Substitutions at the interface between a nanobody and endoribonuclease YoeB

The target, endoribonuclease YoeB from Actinomycetota: MRLVFTPRGWKDYVWWQANDRATLKRINRLIDDALRDPTTGIGKPEPLRHLLAGCWSRRIDEEHRLVYLVDGEDLIVLQARYHYEA

The starting nanobody (VHH, 119 residues): EVQLVESGGGVVQPGGSLRLSCAASGFTLSRYFIYWYRQAAGIERELIASIVGSVPPYYVDSVKGRFTISRDNSENTMYLQMNSLRAEDTGLYYCAAADILDIPGELYWGQGTLVTVSS

Here is the predicted structure of the unmutated complex.
Amino acid sequence: MRLVFTPRGWKDYVWWQANDRATLKRINRLIDDALRDPTTGIGKPEPLRHLLAGCWSRRIDEEHRLVYLVDGEDLIVLQARYHYEA
Amino acid sequence: EVQLVESGGGVVQPGGSLRLSCAASGFTLSRYFIYWYRQAAGIERELIASIVGSVPPYYVDSVKGRFTISRDNSENTMYLQMNSLRAEDTGLYYCAAADILDIPGELYWGQGTLVTVSS
Repeated sequence: MRLVFTPRGWKDYVWWQANDRATLKRINRLIDDALRDPTTGIGKPEPLRHLLAGCWSRRIDEEHRLVYLVDGEDLIVLQARYHYEA
Repeated sequence: EVQLVESGGGVVQPGGSLRLSCAASGFTLSRYFIYWYRQAAGIERELIASIVGSVPPYYVDSVKGRFTISRDNSENTMYLQMNSLRAEDTGLYYCAAADILDIPGELYWGQGTLVTVSS
């Protein structure tokens, strides 16, 4: 499975790299686990609804979510900072 | 220029079927979230179905099992097959789209196609 970042997903990822390396380590573990199994594992994977139906969310911490979409062989990271609100 | 054009609306009896079309130009449907919304008189526009990539379609409970969203990438067109229609399905039906790479971004909207379910 290929890992793909959208412009927002990459901007968020780089923000963590510059500002909080401990949280980046958790994000890396969440991404690795999502690549193994997109719908089960660490971070309480939940399917999103409404405008992001088809996407999944995993908990980084109380404030932040990893939001991703599986499209064929691609795991697409849409967002890795803040909470998505529809 | 991104454009969405709905068609296929009309008058149908309860229990009947209609197939709505949404023709897209200026973008490739396979790279977009695609939505169907409906709006009954005096009510806010509501999301009823969506599809993105190869993910199984999403439906709200009120249409699940009766409506089917599908996509034909060769014609760059989306469809909403509506079966077992009810009076409460009457409304203006809109196609909408959002770029996967530009989320959260602007939705592109069609003009709507009217569906009337009456005996």

Numbering runs sequentially along each chain and follows no antibody scheme. All structures and binding outcomes described here come from computational prediction, and none has been measured.

The site on YoeB includes a loop from His50 to Cys55, a stretch of strands and loop from Leu69 to Gln79 that carries the acidic Asp71 and Asp74, and Thr6, Pro7 and Arg8 at the start of a helix. In the starting nanobody's CDR1, Phe33 rests against target Leu52 and Cys55, and Tyr35 against Leu51. Framework Leu47 meets target His50. In CDR2, Val52, Val55 and Tyr58 contact target Leu69, Gly54 and Ala53 respectively, while Ser54 hydrogen bonds to target Asp71 and Gly72. Ile100 of CDR3 also meets target Leu69. Each round alters the best nanobody so far, called the parent, and is compared with it.

Round 1 changes Tyr35 to Phe, and predicted affinity decreases sharply. The tyrosine both packs against target Leu51 and hydrogen bonds to its backbone, whereas the variant cannot be placed reliably on the target. Phe lacks only the hydroxyl, which suggests that this hydrogen bond is an important anchor.

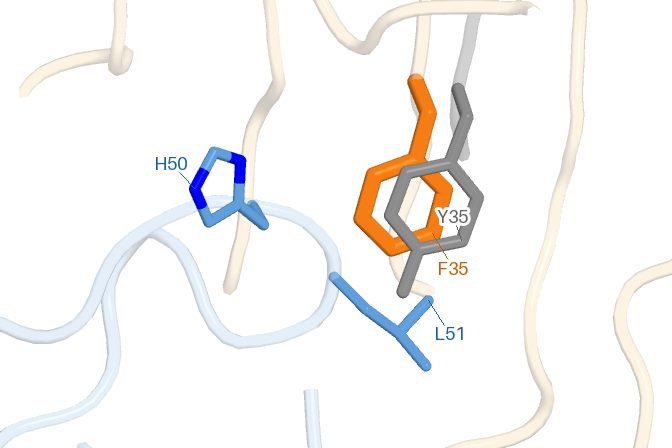
Tyr35 to Phe beside target His50 and Leu51, with the old side chain gray, the new one orange and target residues blue. In every panel, a dashed line is a polar contact in that particular model; some don't hold up in repeat predictions, and the text doesn't count them.

In round 2, Tyr58 to Trp leaves predicted affinity about level, and the parent stays. Either ring lies against target Ala53, whose small side chain probably offers little extra surface to a larger partner.

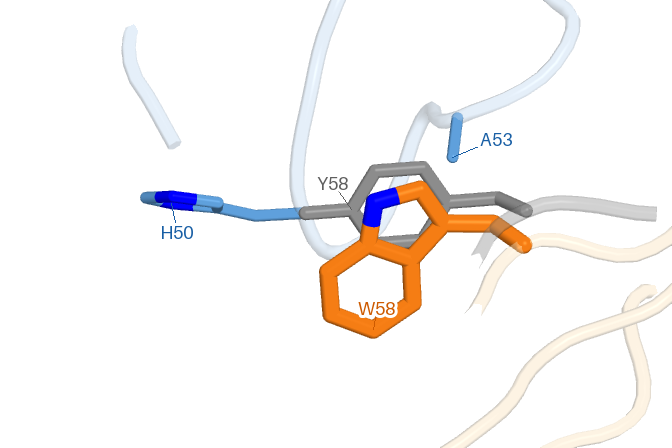
Tyr58 to Trp, with target His50 and Ala53.

Round 3 pairs Phe33 to Met with Pro104 to Glu, giving a large predicted loss. No dependable binding orientation emerges. Flexible Met may cover target Leu52 and Cys55 less well than the ring, or CDR3 may need the rigidity of Pro104, which only grazes target Arg8. The two effects cannot be separated.

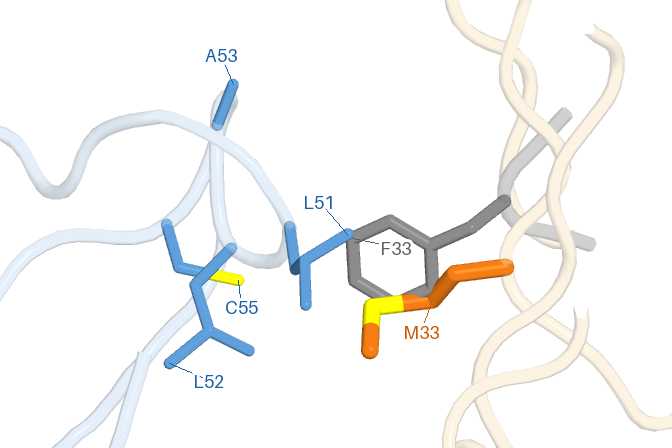
Phe33 to Met, with target Leu51, Leu52, Ala53 and Cys55.

Tyr35 to Trp, in round 4, is expected to reduce affinity, though less severely than Phe. Trp keeps both the packing and the backbone hydrogen bond at target Leu51, so the contacts do not explain the loss. One inference is that this position needs a hydrogen bond donor, and that tyrosine presents it with a better fit.

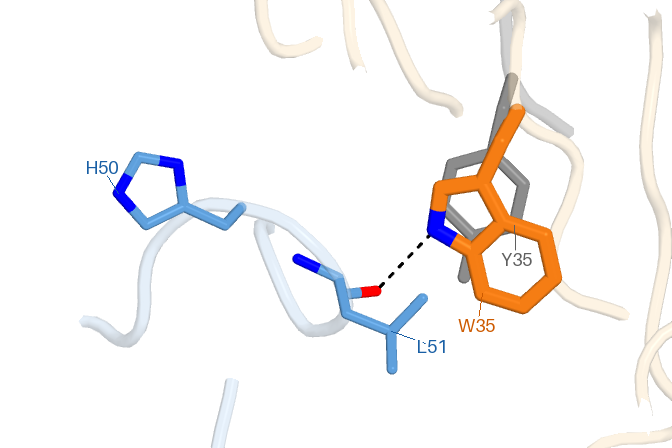
Tyr35 to Trp, with target His50 and Leu51.

Round 5 combines Phe33 to Leu and Ser54 to His, and the modelled interaction gets much weaker. The variant's placement is uncertain. Leu offers no flat face to target Leu52 and Cys55, and His may be too bulky where serine bonds to target Asp71 and Gly72. Either could be responsible.

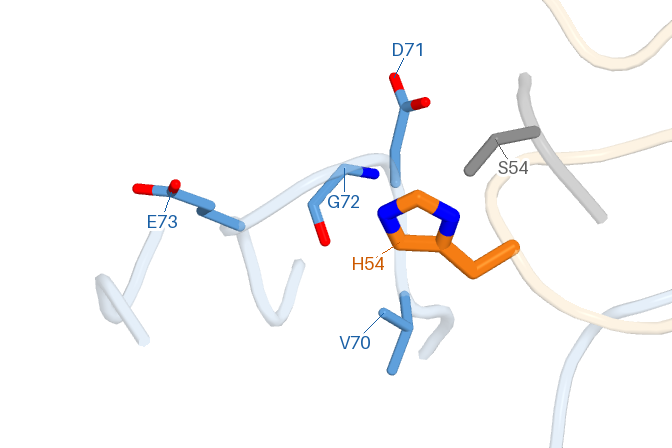
Ser54 to His, with target Val70, Asp71, Gly72 and Glu73.

Round 6 introduces Tyr35 to Phe, Val55 to Asn, Tyr58 to Val and Ile100 to Val, a set expected to hurt greatly. The parent residues touch target Leu51, Gly54, Ala53 and Leu69 respectively, but the variant yields no trustworthy complex. Losing the Tyr35 hydroxyl could suffice, as in round 1, so little can be inferred about the others.

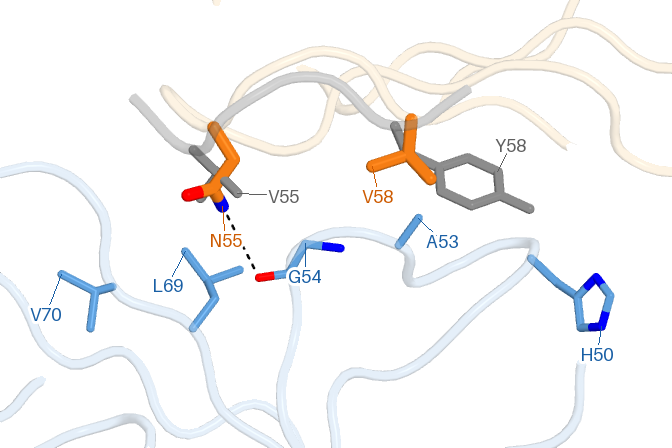
Val55 to Asn and Tyr58 to Val, near target Ala53, Gly54 and Leu69.

In round 7, Tyr35 to Trp, Ser50 to Asp, Ile100 to Pro and Leu107 to Phe bring another large predicted loss. The new contacts cannot be assigned. Trp35 is unfavorable alone, Asp adds charge where serine skims target His50 and Ala53, and Pro may bend CDR3 away from target Leu69. Phe also adds bulk where Leu107 brushes target Leu51.

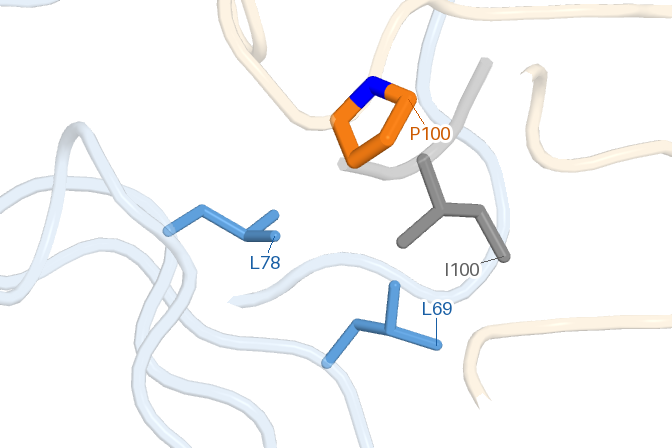
Ile100 to Pro, with target Leu69 and Leu78.

Round 8 changes Leu101 to Arg, with essentially no change in predicted affinity. This CDR3 leucine makes only glancing contact with target Thr6 and Pro7. Arg packs more fully against Pro7 but forms no salt bridge, and it is not retained.

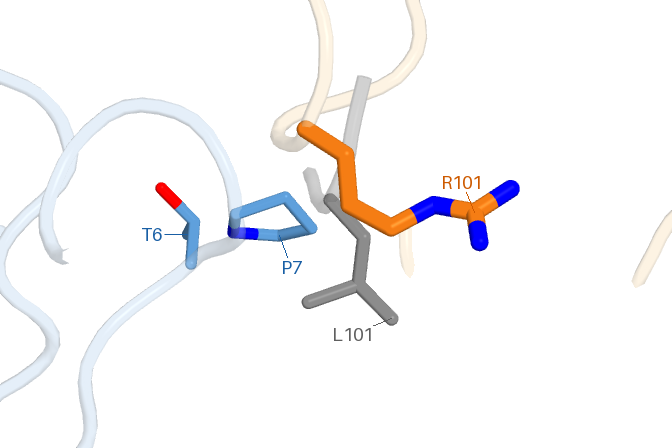
Leu101 to Arg, with target Thr6 and Pro7.

Tyr58 to Asn, in round 9, is expected to enhance affinity and is carried forward. Asn touches target Ala53 just as Tyr and Trp do, so the contact alone does not account for the gain. An aromatic ring appears unnecessary here, and a compact polar side chain may sit more easily against the target loop.

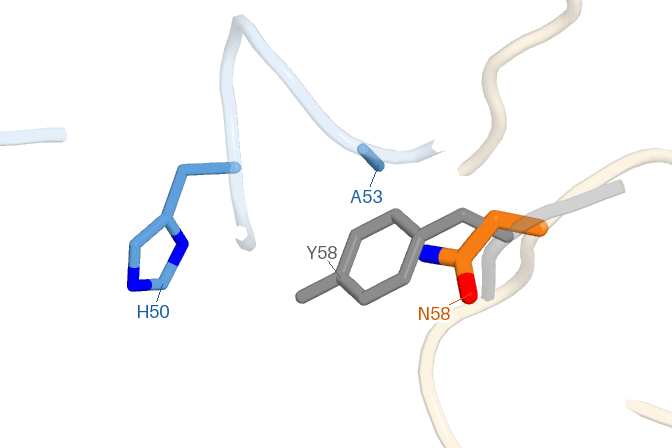
Tyr58 to Asn, with target His50 and Ala53.

Round 10 applies Phe33 to Tyr, Ser54 to Gly, Ile100 to Leu and Leu107 to His, and predicted affinity decreases steeply. The binding geometry is unresolved, and several causes are plausible. Tyr and His bring polar groups to positions that meet target Leu52 and Leu51, Gly removes the serine hydroxyl beside target Asp71, and Leu alters the branching near target Leu69 and Leu78.

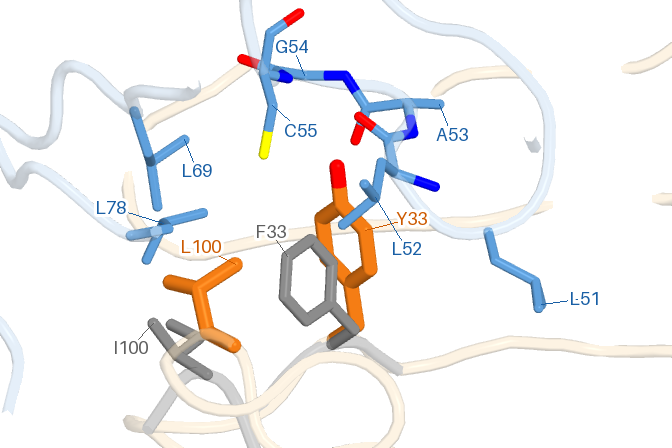
Phe33 to Tyr and Ile100 to Leu, overlaid on the parent's pose, near target Leu52, Cys55, Leu69 and Leu78.

With Arg31 to Gly, Ile34 to Val, Asn58 to Tyr and Ile103 to Pro in round 11, the modelled interaction gets far weaker. The variant has no well-defined placement. It gives up the parent's salt bridge from Arg31 to target Asp74, reverses round 9, and replaces an isoleucine lying against target Leu52 and Tyr84. Ile34 has no consistent target contact, and no single cause is isolated.

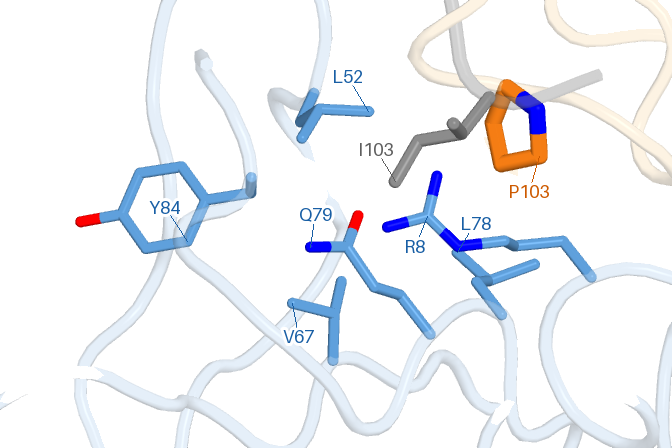
Ile103 to Pro, near target Arg8, Leu52, Leu78 and Tyr84.

Round 12 makes Ser54 to Tyr, Ile100 to Arg, Ile103 to Thr and Pro104 to Leu, which together are expected to reduce affinity greatly. Without a reliable complex, the reasons are tentative. Tyr may crowd target Asp71 and Gly72, while Arg puts charge near the nonpolar target Leu69 and Leu78. The other substitutions reshape CDR3 beside target Tyr84.

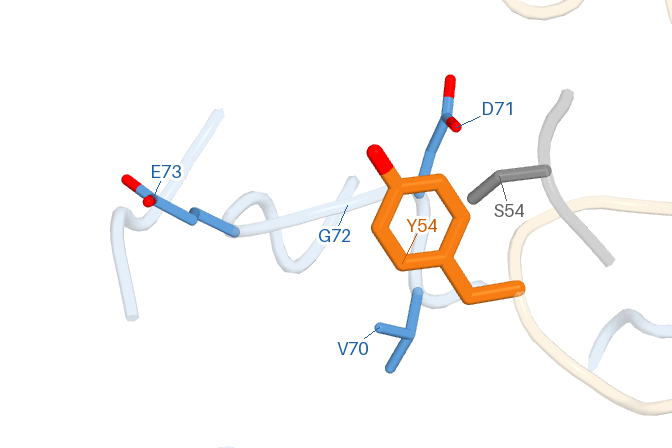
Ser54 to Tyr, with target Val70, Asp71, Gly72 and Glu73.

In round 13, Gly105 to Leu gives a predicted gain and enters the parent. Glycine makes no lasting contact, whereas leucine reaches from CDR3 to target Leu51 and Leu52, plausibly burying more hydrophobic surface. Nanobody Ile103 trades target Leu52 for Arg8, and Arg31 gains a salt bridge to target Asp71 and packing against Ile76. The benefit may therefore extend beyond the new side chain.

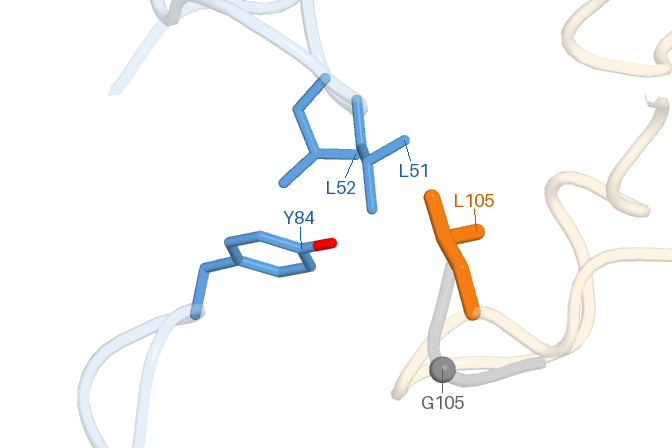
Gly105 to Leu, with target Leu51, Leu52 and Tyr84.

Ser54 to Thr, in round 14, is predicted to be roughly neutral and is not kept. Thr preserves the hydrogen bonds to target Asp71 and Gly72 and restores a side-chain bond to Asp71 that serine lacks in this parent. However, nanobody Arg31 loses its hold on target Asp71, Asp74 and Ile76, which may offset the addition.

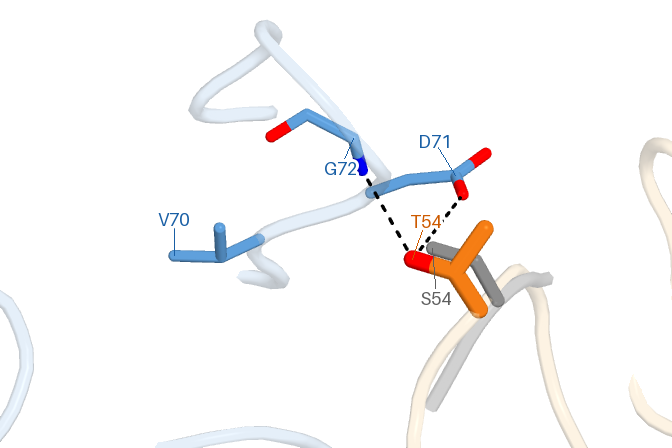
Ser54 to Thr, with target Val70, Asp71 and Gly72.

Round 15 couples Arg31 to Phe with Leu105 to Arg, and the predicted loss is large. Phe31 has no stable partner, leaving behind the salt bridges to target Asp71 and Asp74 and the contact with Ile76. Arg105 gives up target Leu51 and Leu52 and sits near target Arg8, where like charges probably repel. Nanobody Ile103 also loses its contact with Arg8. Both substitutions may contribute.

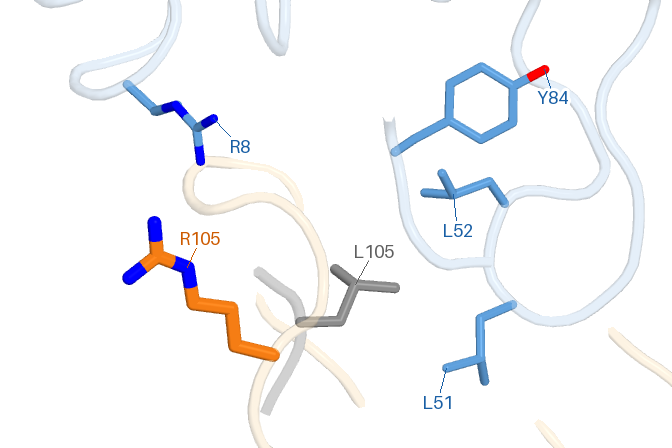
Leu105 to Arg, with target Arg8, Leu51, Leu52 and Tyr84.

In round 16, Val55 to Ala is expected to hurt. Ala still touches target Gly54, but its neighbors rearrange. Nanobody Val52 moves from target Leu69 to Ala53 and Gly54, Phe33 exchanges target Cys55 for Leu69, and Arg31 leaves target Ile76. The bulk of valine may help hold these side chains in register.

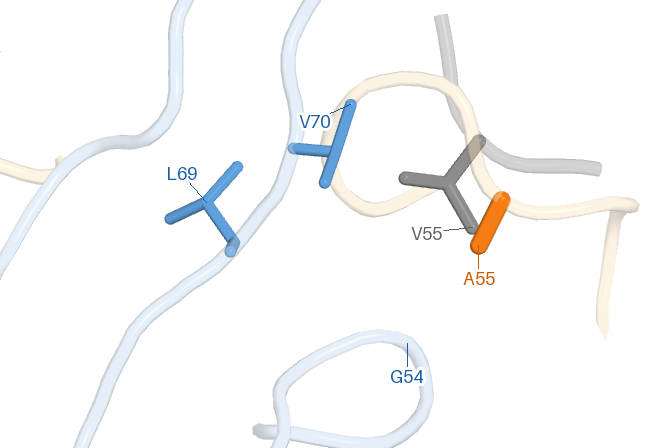
Val55 to Ala, with target Gly54, Leu69 and Val70.

Round 17 brings Leu29 to Ile, Ser54 to Thr, Leu101 to Asn and Ile103 to Glu; predicted affinity increases, and all four are carried forward. Glu103 adds a salt bridge to the existing packing against target Arg8. Thr54 keeps the bond to target Gly72, nestles against Asp71 and Gly72, and switches its backbone hydrogen bond from Asp71 to the Val70 backbone. Asn101 retains target Pro7 but not Thr6, and position 29 stays off the interface. Nanobody Phe33 and Val52 gain target Leu78 and Gly54 respectively, while Leu105 loses its packing. The gain cannot be assigned to one substitution.

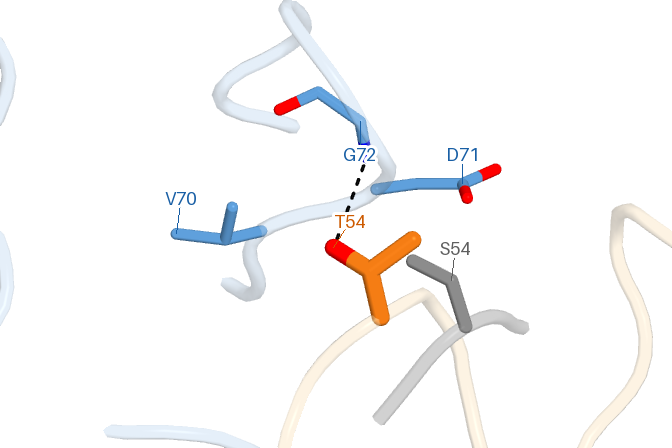
Ser54 to Thr, beside target Val70, Asp71 and Gly72.

Round 18 makes Tyr32 to Trp and Glu103 to Ile, and the modelled interaction gets stronger, so both are kept. Ile103 packs against target Arg8 without the salt bridge, which thus appears dispensable. Neither residue at position 32 steadily touches the target. Nanobody Thr54 trades target Val70 for hydrogen bonds to Asp71, Arg31 gains packing against target Asp74, and the contacts just acquired by Phe33 and Val52 lapse. The local contacts do not explain the gain, although an indirect effect on loop shape is possible.

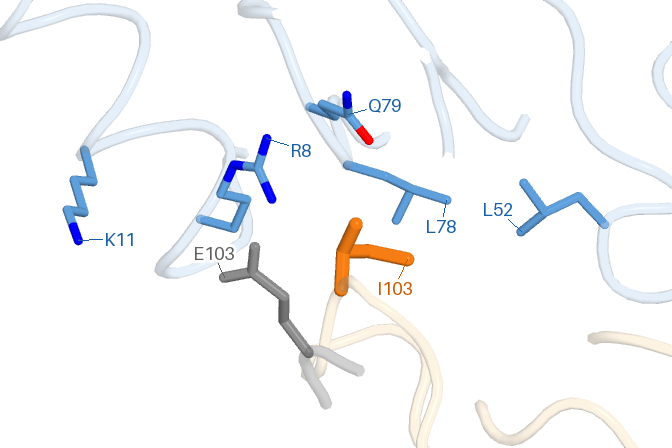
Glu103 to Ile, near target Arg8, Lys11, Leu52 and Leu78.

The round 18 design is the best overall, with a confidently modelled interface and a large predicted gain over the start. It carries Leu29 to Ile, Tyr32 to Trp, Ser54 to Thr, Tyr58 to Asn, Leu101 to Asn and Gly105 to Leu.

Its sequence is: EVQLVESGGGVVQPGGSLRLSCAASGFTISRWFIYWYRQAAGIERELIASIVGTVPPNYVDSVKGRFTISRDNSENTMYLQMNSLRAEDTGLYYCAAADINDIPLELYWGQGTLVTVSS

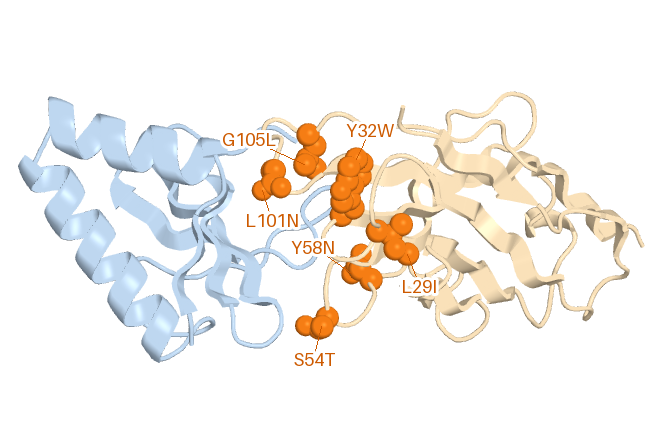
The final complex, with the target pale blue, the nanobody pale orange and side chains that differ from the start as orange spheres.

For this target, the predictions favor hydrophobic coverage held in place by polar anchors. The clearest single-substitution evidence supports Tyr35 bonding to the backbone of target Leu51, a leucine at 105 over target Leu51 and Leu52, Val rather than Ala at 55, and Asn rather than a large aromatic at 58. The best model also places Phe33 on target Leu52 and Cys55, Ile100 on target Leu69, Ile76 and Leu78, Ile103 on target Arg8, and Leu107 on target Leu51. At the acidic edge, it pairs the positive Arg31 with target Asp71 and Asp74, and a small hydroxyl-bearing residue at 54 with target Asp71 and Gly72.

The predictions disfavor replacing Tyr35, especially by removing its hydrogen bond donor. Less certainly, because these changes occur only in combination, they also disfavor replacing Arg31 or Phe33, putting a ring at 54, adding proline at 100 or 103, and placing positive charge at 100 or 105, beside the target's leucines and Arg8.